Nanobody recognition of Clostridium BceA

The target is the bacitracin export ATP-binding protein BceA from Clostridium.

Target sequence: MEILSTEDIIKVYEWNLEVNPTNVLNGINLSIESGEFTAIMGQSGSGKTTLLNILSGIDKPTSGTVKIMNQYITSLDKTERSIFRRENLGIIFQNFNLLDNITLAENAALPLIFKGISTEKINEKIKEYFTFFNIYNIRNKYPYNVSVGEQQRVTACRALINDPCIILADEPTSSIDPNTSKKFMKYLQKINEQKRATILMATHDIYAASCCSRVIFIKSGRIFADIYTKGDQHTFFNRILDTLAVISGE

Starting nanobody, numbered sequentially along the chain: EVQLQASGGGLVQAGGSLRLSCAASGRTSSNYINAWFRQAPGKEREFVTAIIELLGVTSYTDSVKGRFTISRDNAKNTVYLEMNSLKPEDTAVYYCATDPFLDLGFLGNPQAYDYWGQGTQVTVSS

A model of the two together, with the target as the first chain:
């Protein structure tokens, strides 16, 4: 079942149109199925973050459409897009944006608190997700009392707690060391496999991408390649490496 | 509909203090997030601080922690920014912003806020 699709997404910043207009995205057509774990890869300036901003509804394309859960979010006004994001999307960011003066559990619960969900139900959801991410024992600590890897897992729980139809992750491992990054990716694989979470992740990290089942490569605002795992992560890692070498030689 | 009026900027010597105000009108009885952003000449608008009305909880960028304090007066529908121990690098146009439906993952992203005040200039001299 298709959860998210785009049709001919173009994004232009009209910095100097009379001479050399700059197209950040140049006709993006993609489709994400329910339960997919997909990476978007490309070098800096390729359009990865711009694409995620458009898919989240935080930014609008110059032309083209985005459809999520059979709704054209590109036709919604700004308030409607904000409500749509809150109700349907989970977002994991490169920075954590945890509030230092409330606990880890309270940070993760913010989406439910804003909806007025009962304390009893919030506690059930916190127990479920914090246990899944192996952080339940620290739920009452503050962000400054725990490791960076534990903080990142809290941000993942915050993104998941409202049971979104899709998780959008923007460089979720770029601010953490390689060993912590590997542990975090195992949790994302686990949530995708066991809870069938749909995840779309922008990354430049080849290991992180190899943990996904599909990688979409973007070069100069266009999809350059779109590859799927055959099940073996080591083989997939090498295919990703080979594809990036082709992109670099062009 | 929602209108924000920022005020209180000015010229101050390094180490000095200022208090900025952001008065709001036209707001519904929704749960709002109120933020201050700043923009130095030639730089992008950057997040400074926010207060989440429902919880009274605050967030600060690292460079202002311990020096700046955000607060809200519910009766006056006004958000304040107390700026202490000001440094020349704090020189910028300061903007207040608010949003009733902001996802906290976008707290520091200016594109996420629907409503903006006009800026107020803060200049910190050596």
């Amino acid at each position: 079942m298709e959860i998210l699709s785009t049709e001919d997404i173009i994004k232009v910043y009209e910095w100097n149109l009379e001479v050399n207009p700059t197209n950040v995205l140049n006709g993006i057509n993609l489709s994400i199925e329910s339960g997919e774990f997909t990476a978007i890869m490309g070098q800096s300036g390729s359009g990865k973050t711009t694409l995620l901003n458009i898919l989240s509804g935080i930014d609008k394309p110059t032309s083209g459409t985005v459809k999520i859960m059979n709704q054209y979010i590109t036709s919604l006004d700004k308030t409607e897009r904000s409500i749509f994001r809150r109700e349907n999307l989970g977002i994991i960011f490169q920075n954590f944006n945890l509030l230092d003066n409330i606990t880890l559990a309270e940070n993760a619960a913010l989406p439910l608190i804003f909806k007025g969900i009962s304390t009893e139900k919030i506690n059930e959801k916190i127990k479920e997700y914090f246990t899944f991410f192996n952080i339940y024992n620290i739920r009452n600590k503050y962000p400054y009392n725990v490791s960076v890897g534990e903080q990142q897992r809290v941000t993942a729980c915050r993104a998941l707690i409202n049971d979104p139809c899709i998780i959008l992750a923007d460089e979720p491992t770029s601010s953490i060391d390689p060993n912590t990054s590997k542990k975090f990716m195992k949790y994302l694989q686990k949530i995708n496999e066991q809870k069938r979470a749909t995840i779309l992740m922008a990354t430049h990290d080849i290991y992180a991408a190899s943990c996904c089942s599909r990688v979409i490569f973007i070069k100069s605002g266009r999809i350059f390649a779109d590859i799927y795992t055959k099940g073996d992560q080591h083989t997939f890692f090498n295919r990703i490496l080979d594809t990036l070498a082709v992109i670099s030689g062009e | 509909e929602v209108q924000l009026q920022a005020s209180g900027g000015g010229l101050v010597q390094a180490g000095g203090s200022l208090r900025l105000s952001c008065a709001a009108s036209g707001r519904t009885s929704s749960n709002y997030i109120n933020a201050w952003f700043r923009q130095a000449p030639g730089k992008e608008r950057e997040f400074v601080t926010a207060i989440i009305e429902l919880l009274g909880v605050t967030s600060y960028t690292d460079s202002v922690k311990g020096r700046f304090t955000i607060s809200r007066d519910n009766a006056k529908n006004t958000v304040y920014l107390e700026m202490n121990s000001l440094k020349p690098e704090d020189t910028a146009v300061y903007y207040c912003a608010t949003d009733p439906f902001l996802d906290l993952g976008f707290l520091g992203n200016p594109q996420a806020y629907d409503y903006w005040g006009q800026g107020t200039q803060v200049t910190v001299s050596s």

Nothing here is measured in a laboratory: the structures and the effects of substitutions are all computed predictions.

1. G108S/Q111L yields a binder predicted to grip the target more firmly than the starting design does. Both positions lie in the binder's CDR3. G108 has no steady contact, whereas the serine hydroxyl can hydrogen-bond to the target's N95 and N97. Q111 only grazes target I58, D59 and K78, while leucine packs against N53, I58 and D59. The pose also shifts, rearranging CDR2 contacts around target N101 and F114. Either new side chain could plausibly help, and their effects cannot be separated. This variant becomes the working design.

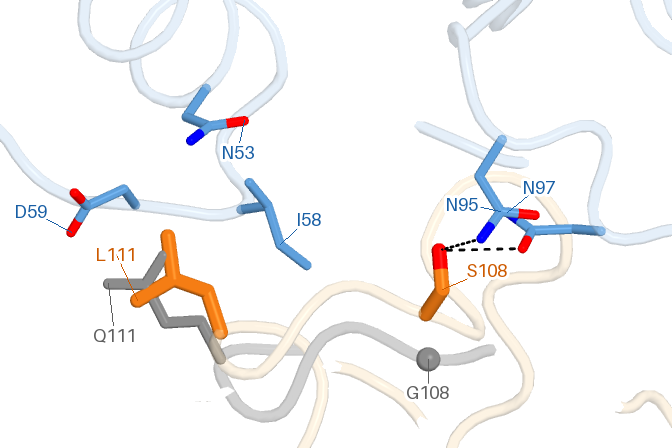
G108S/Q111L near target N53, I58, D59, N95 and N97, with old side chains in gray, new ones in orange and target residues in blue. Here and below, any dashes link polar atoms that lie close in one sampled model; some don't hold up in repeat predictions, and the text doesn't count them.

2. Introduce V57A/L104I and the predicted binding improves. In CDR2, alanine keeps the valine's contact with target L99 but gives up N101. In CDR3, L104 lies against target L110, P111 and F114, while isoleucine, which branches closer to the backbone, meets L99, L110 and R158. The gain may reflect a better fit around target L99, which both residues now touch, though neither substitution is tested alone. Both enter the working design.

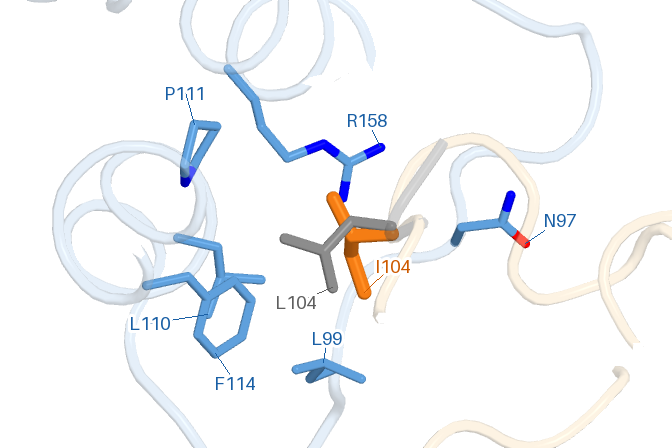
L104I among target N97, L99, L110, P111, F114 and R158.

3. Computationally, the binder carrying L55T/G56S binds comparably to the working design. In CDR2, L55 only brushes target L110 and F114, and threonine touches L110 and I113 just as lightly. Binder residue 56 hydrogen-bonds to target N101 through its backbone, which serine does as well as glycine. Neither side chain appears to contribute much to the interface, and the pair is not retained.

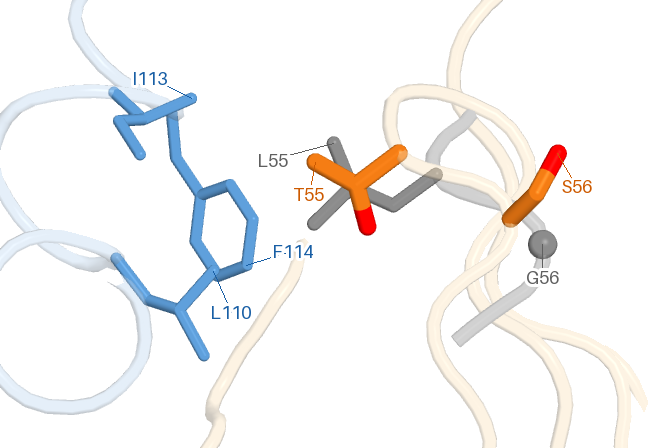
L55T/G56S with target L110, I113 and F114.

4. With L102Q, the binder is expected to bind about as tightly as the working design. This CDR3 residue rests on target F114 as either leucine or glutamine. The methylene groups of glutamine can lie against an aromatic ring, which may be all this contact requires. Elsewhere, binder I104 gains contact with target F114, and binder D99 loses its salt bridge to target K78. The working design keeps leucine.

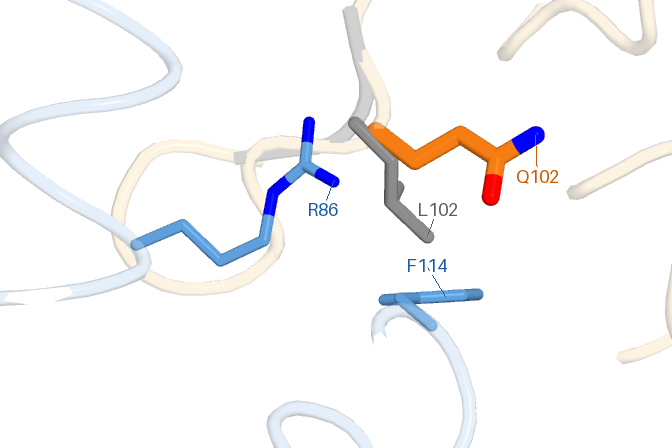
L102Q beside target R86 and F114.

5. The double substitution F106L/L107Y, in CDR3, is predicted to be neutral for binding. Binder F106 sits in a largely hydrophobic patch formed by target S56, I58, I91 and F93, and leucine keeps all of these but S56. L107 packs against target N97. Tyrosine does too, adding contact with L99 and hydrogen bonds to the backbone of N97 and L98. However, binder S108 loses its hydrogen bond to target N95, so gains and losses may offset each other. Neither substitution is kept.

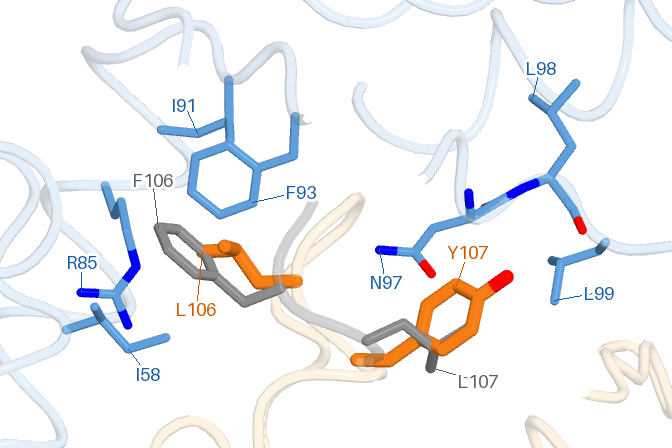
F106L/L107Y with target I58, R85, I91, F93, N97, L98 and L99.

6. T58D/I104A yields a binder predicted to hold the target about as firmly as the working design does. Binder residue 58, in CDR2, hydrogen-bonds through its backbone to target D100 and N101. Aspartate preserves these bonds, although it brings a negative charge close to D100. Alanine at 104 gives up the isoleucine's packing on target L99, L110 and R158 and only skims N97, L110 and F114. Both changes look unfavorable chemically, and new contacts from binder I52, A57 and A112 may compensate. The working design is unchanged.

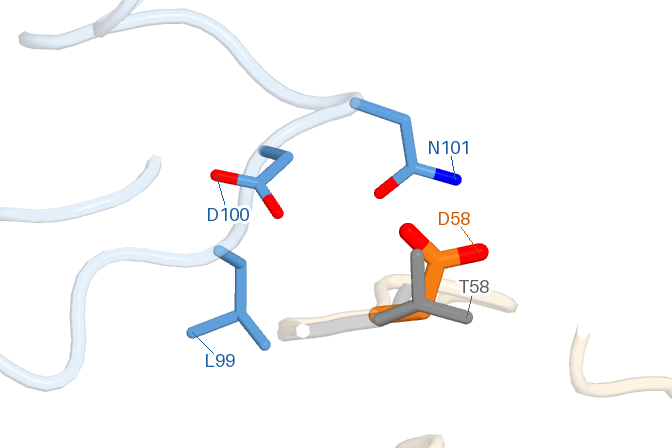
T58D near target L99, D100 and N101.

7. Introduce A57V/L107R and the predicted binding declines. Valine, restored at binder position 57, touches target L99 as alanine does. Arginine at 107 keeps the leucine's contact with target N97, adds L99, and hydrogen-bonds to the backbone of N97 and L98, much like the tyrosine of step 5. Meanwhile, CDR2 loses three hydrogen bonds: binder G56 to target N101, binder T58 to target D100, and binder S59 to target L98. These losses may explain the decline, but either bulkier side chain could be responsible. Both are discarded.

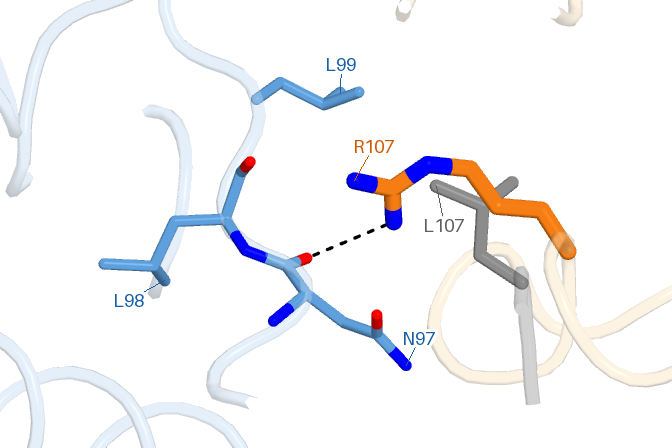
L107R beside target N97, L98 and L99.

8. In the computed comparison, the binder carrying F106Y is on a par with the working design. The ring still packs against target I58, I91 and F93, and the added hydroxyl turns the contact with target S56 into a hydrogen bond. Such a bond replaces interactions with water, which may be why it brings no net advantage. Phenylalanine stays.

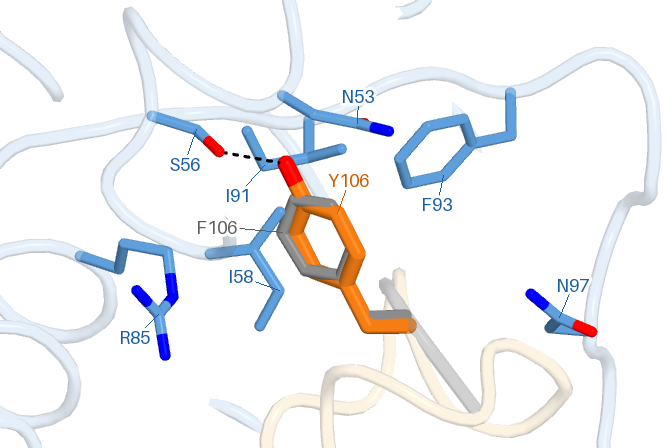
F106Y among target N53, S56, I58, R85, I91, F93 and N97.

9. With F106W, binding is expected to be about as tight as in the working design. The larger indole ring keeps the phenylalanine's contacts with target S56, I58, I91 and F93 and also reaches R85, while binder I104 loses touch with target L99. Together with the leucine and tyrosine variants, this suggests that the patch accepts large hydrophobic side chains of several shapes without rewarding extra size. Tryptophan is not adopted.

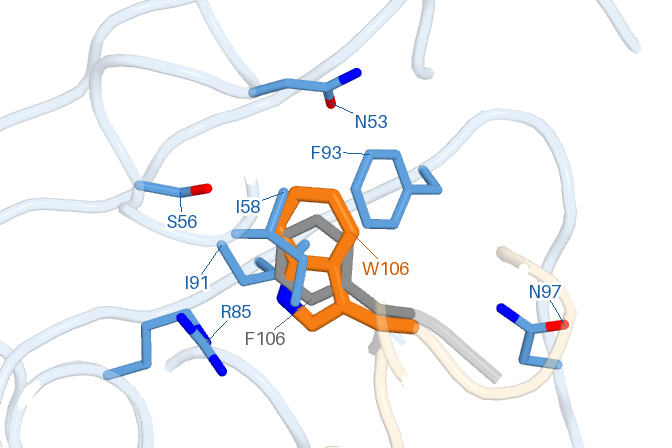
F106W among target N53, S56, I58, R85, I91, F93 and N97.

10. The single substitution D103N, in CDR3, is predicted to stabilize binding. Aspartate forms a salt bridge with target R85. Asparagine instead hydrogen-bonds to the backbone of target R85 and L89 and packs against R85 and R86. Its amide can donate hydrogen bonds to backbone carbonyls, as a carboxylate cannot, and it costs less to bury, which probably outweighs the lost ion pair. Elsewhere, binder I33 and I52 gain contact with target F114 as binder L102 loses it, and I52 also reaches target L110. The salt bridges from binder D99 and D114 to target K78 disappear. N103 joins the working design.

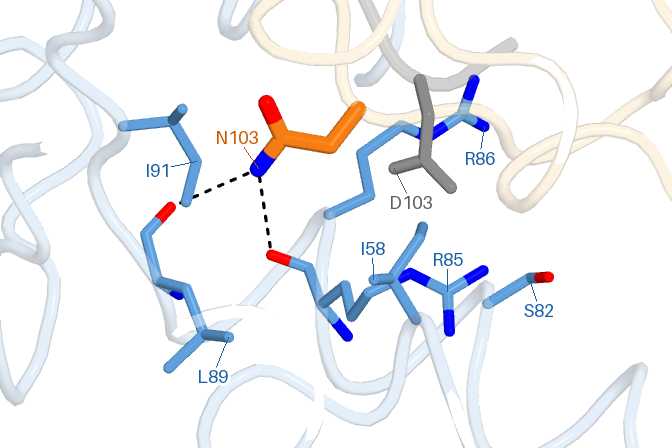
D103N with target I58, S82, R85, R86, L89 and I91.

11. I104L/L111Q, which restores two starting residues, yields a binder whose predicted grip matches that of the working design. Leucine at 104 keeps target L110 and R158, exchanges L99 for F114, and makes a backbone hydrogen bond to N97. Glutamine at 111 retains target I58 but loses D59. The result hints that V57A and G108S matter more than their partners in the earlier gains, although the surrounding design has since changed. The working design keeps I104 and L111.

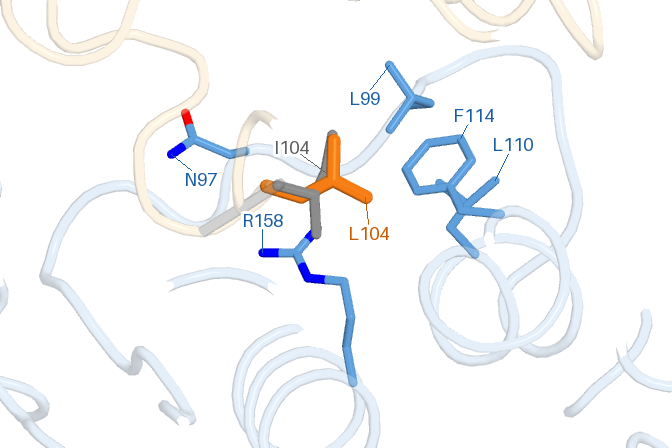
I104L among target N97, L99, L110, F114 and R158.

12. Introduce T58I/D114R and the predicted binding shows no real shift. Isoleucine at binder position 58 keeps the backbone hydrogen bonds to target D100 and N101, as aspartate does in step 6, so the side chain there seems secondary. Near the end of CDR3, D114 packs against target K78, while arginine hydrogen-bonds to target T79 instead. The charge reversal is probably tolerated because the salt bridge to K78 is already absent. Neither substitution is carried forward.

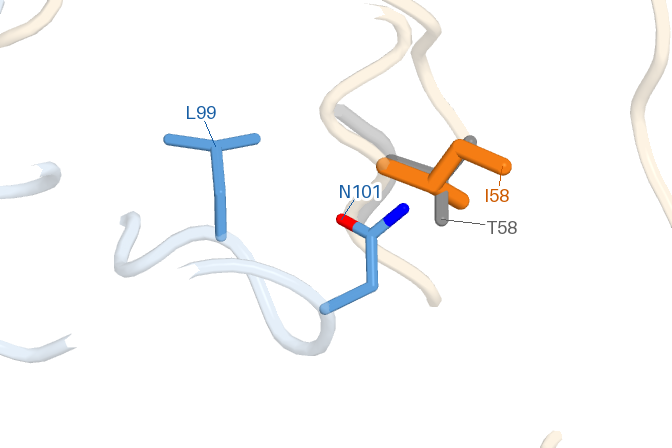
T58I near target L99 and N101.

13. Computationally, the binder carrying F101E/F106S binds less favorably than the working design. Binder F101, in CDR3, lies along a target helix, against T79, S82, I83 and R86. Glutamate keeps S82 and I83 and forms a salt bridge with R86, but loses T79. Serine at 106 is too small to cover the patch of target S56, I58, R85, I91 and F93, and makes only glancing contact with I58, I91 and N97. Lost hydrophobic burial is the likely cause, though the share of each ring is unknown. Both phenylalanines stay.

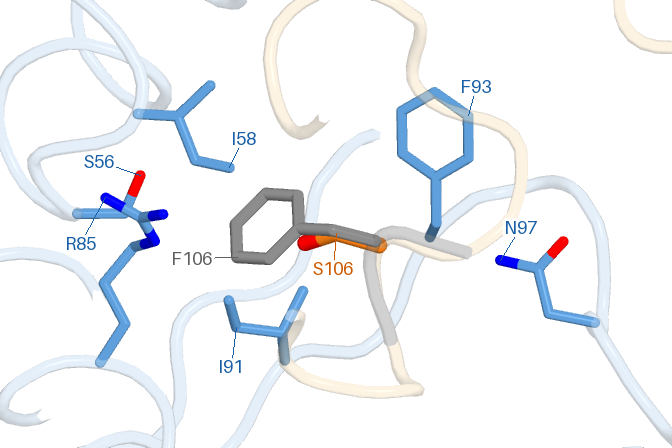
F106S among target S56, I58, R85, I91, F93 and N97.

14. With G56E/D99G, the binder is expected to bind far less tightly than the working design. Glutamate at binder position 56 preserves the backbone hydrogen bond to target N101. Binder D99, in CDR3, only grazes target S82, and glycine makes no steady contact. These local contacts do not explain so large a decline. Glycine may loosen CDR3, since binder P100 loses its backbone hydrogen bond to target R86. Alternatively, CDR2 may tolerate glutamate less well than the serine of step 3. The pair is rejected.

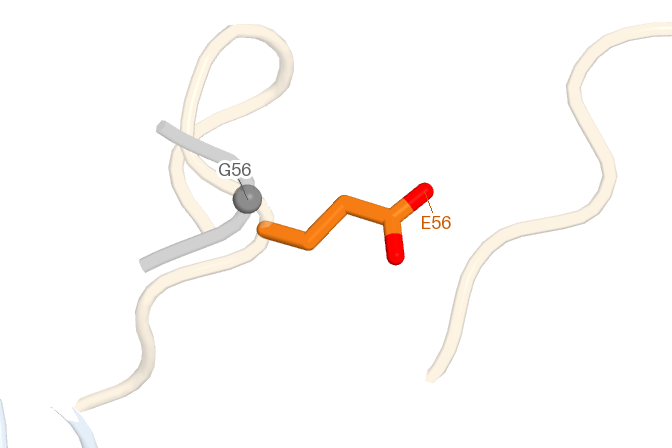
G56E in the binder, with no target residue close enough to be drawn.

15. Shortening two CDR3 residues with I104V/A112G is predicted to be neutral for binding. Valine keeps target L110 and trades L99 and R158 for F114, consistent with the tolerance already seen at binder position 104. Glycine loses the alanine's contact with target I58 and just brushes R85, suggesting that this methyl group contributes little. The working design is unchanged.

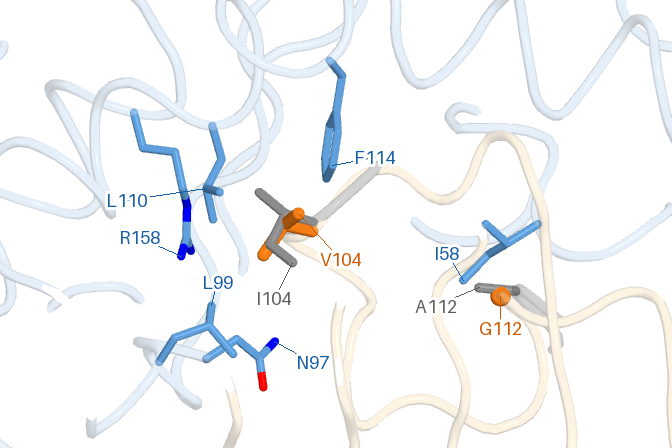
I104V/A112G with target I58, N97, L99, L110, F114 and R158.

The best design overall is the one reached in step 10, carrying V57A/D103N/L104I/G108S/Q111L. It is predicted to bind far better than the starting nanobody, and its interface is modelled with confidence.

Its sequence: EVQLQASGGGLVQAGGSLRLSCAASGRTSSNYINAWFRQAPGKEREFVTAIIELLGATSYTDSVKGRFTISRDNAKNTVYLEMNSLKPEDTAVYYCATDPFLNIGFLSNPLAYDYWGQGTQVTVSS

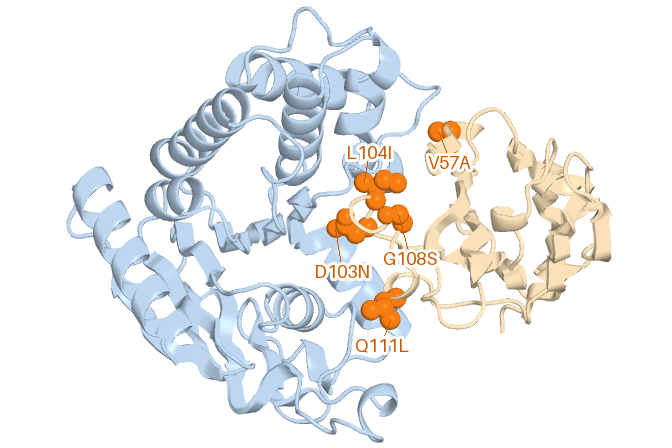
The whole final complex, with the target in pale blue, the binder in pale orange and the side chains that differ from the start as orange spheres.

Against BceA, the predictions favor hydrophobic packing supported by neutral hydrogen bonds, mostly from CDR3. Binder position 106 suits a large hydrophobic residue over target I58, I91 and F93, and F101 covers the helix from target T79 to R86. Between these sites, asparagine is preferred to aspartate at binder position 103, where it meets the backbone of target R85 and L89. This is the only gain traced to a single substitution. Serine at binder position 108, facing target N95 and N97, and alanine at 57, against target L99, each belong to a favored pair.

Binder I33, I52 and I104 together cover target L99, L110 and F114, with position 104 accepting aliphatic side chains of several sizes. The CDR2 backbone hydrogen-bonds to target D100 and N101, and framework residue K65 forms a salt bridge with that same D100.

The predictions disfavor replacing both of the binder's phenylalanines at 101 and 106 with polar residues, combining substitutions that disturb the CDR2 hydrogen bonds, as A57V/L107R does, and above all introducing G56E/D99G. They give no reason to seek salt bridges with target K78 or R85, since the best design does without them.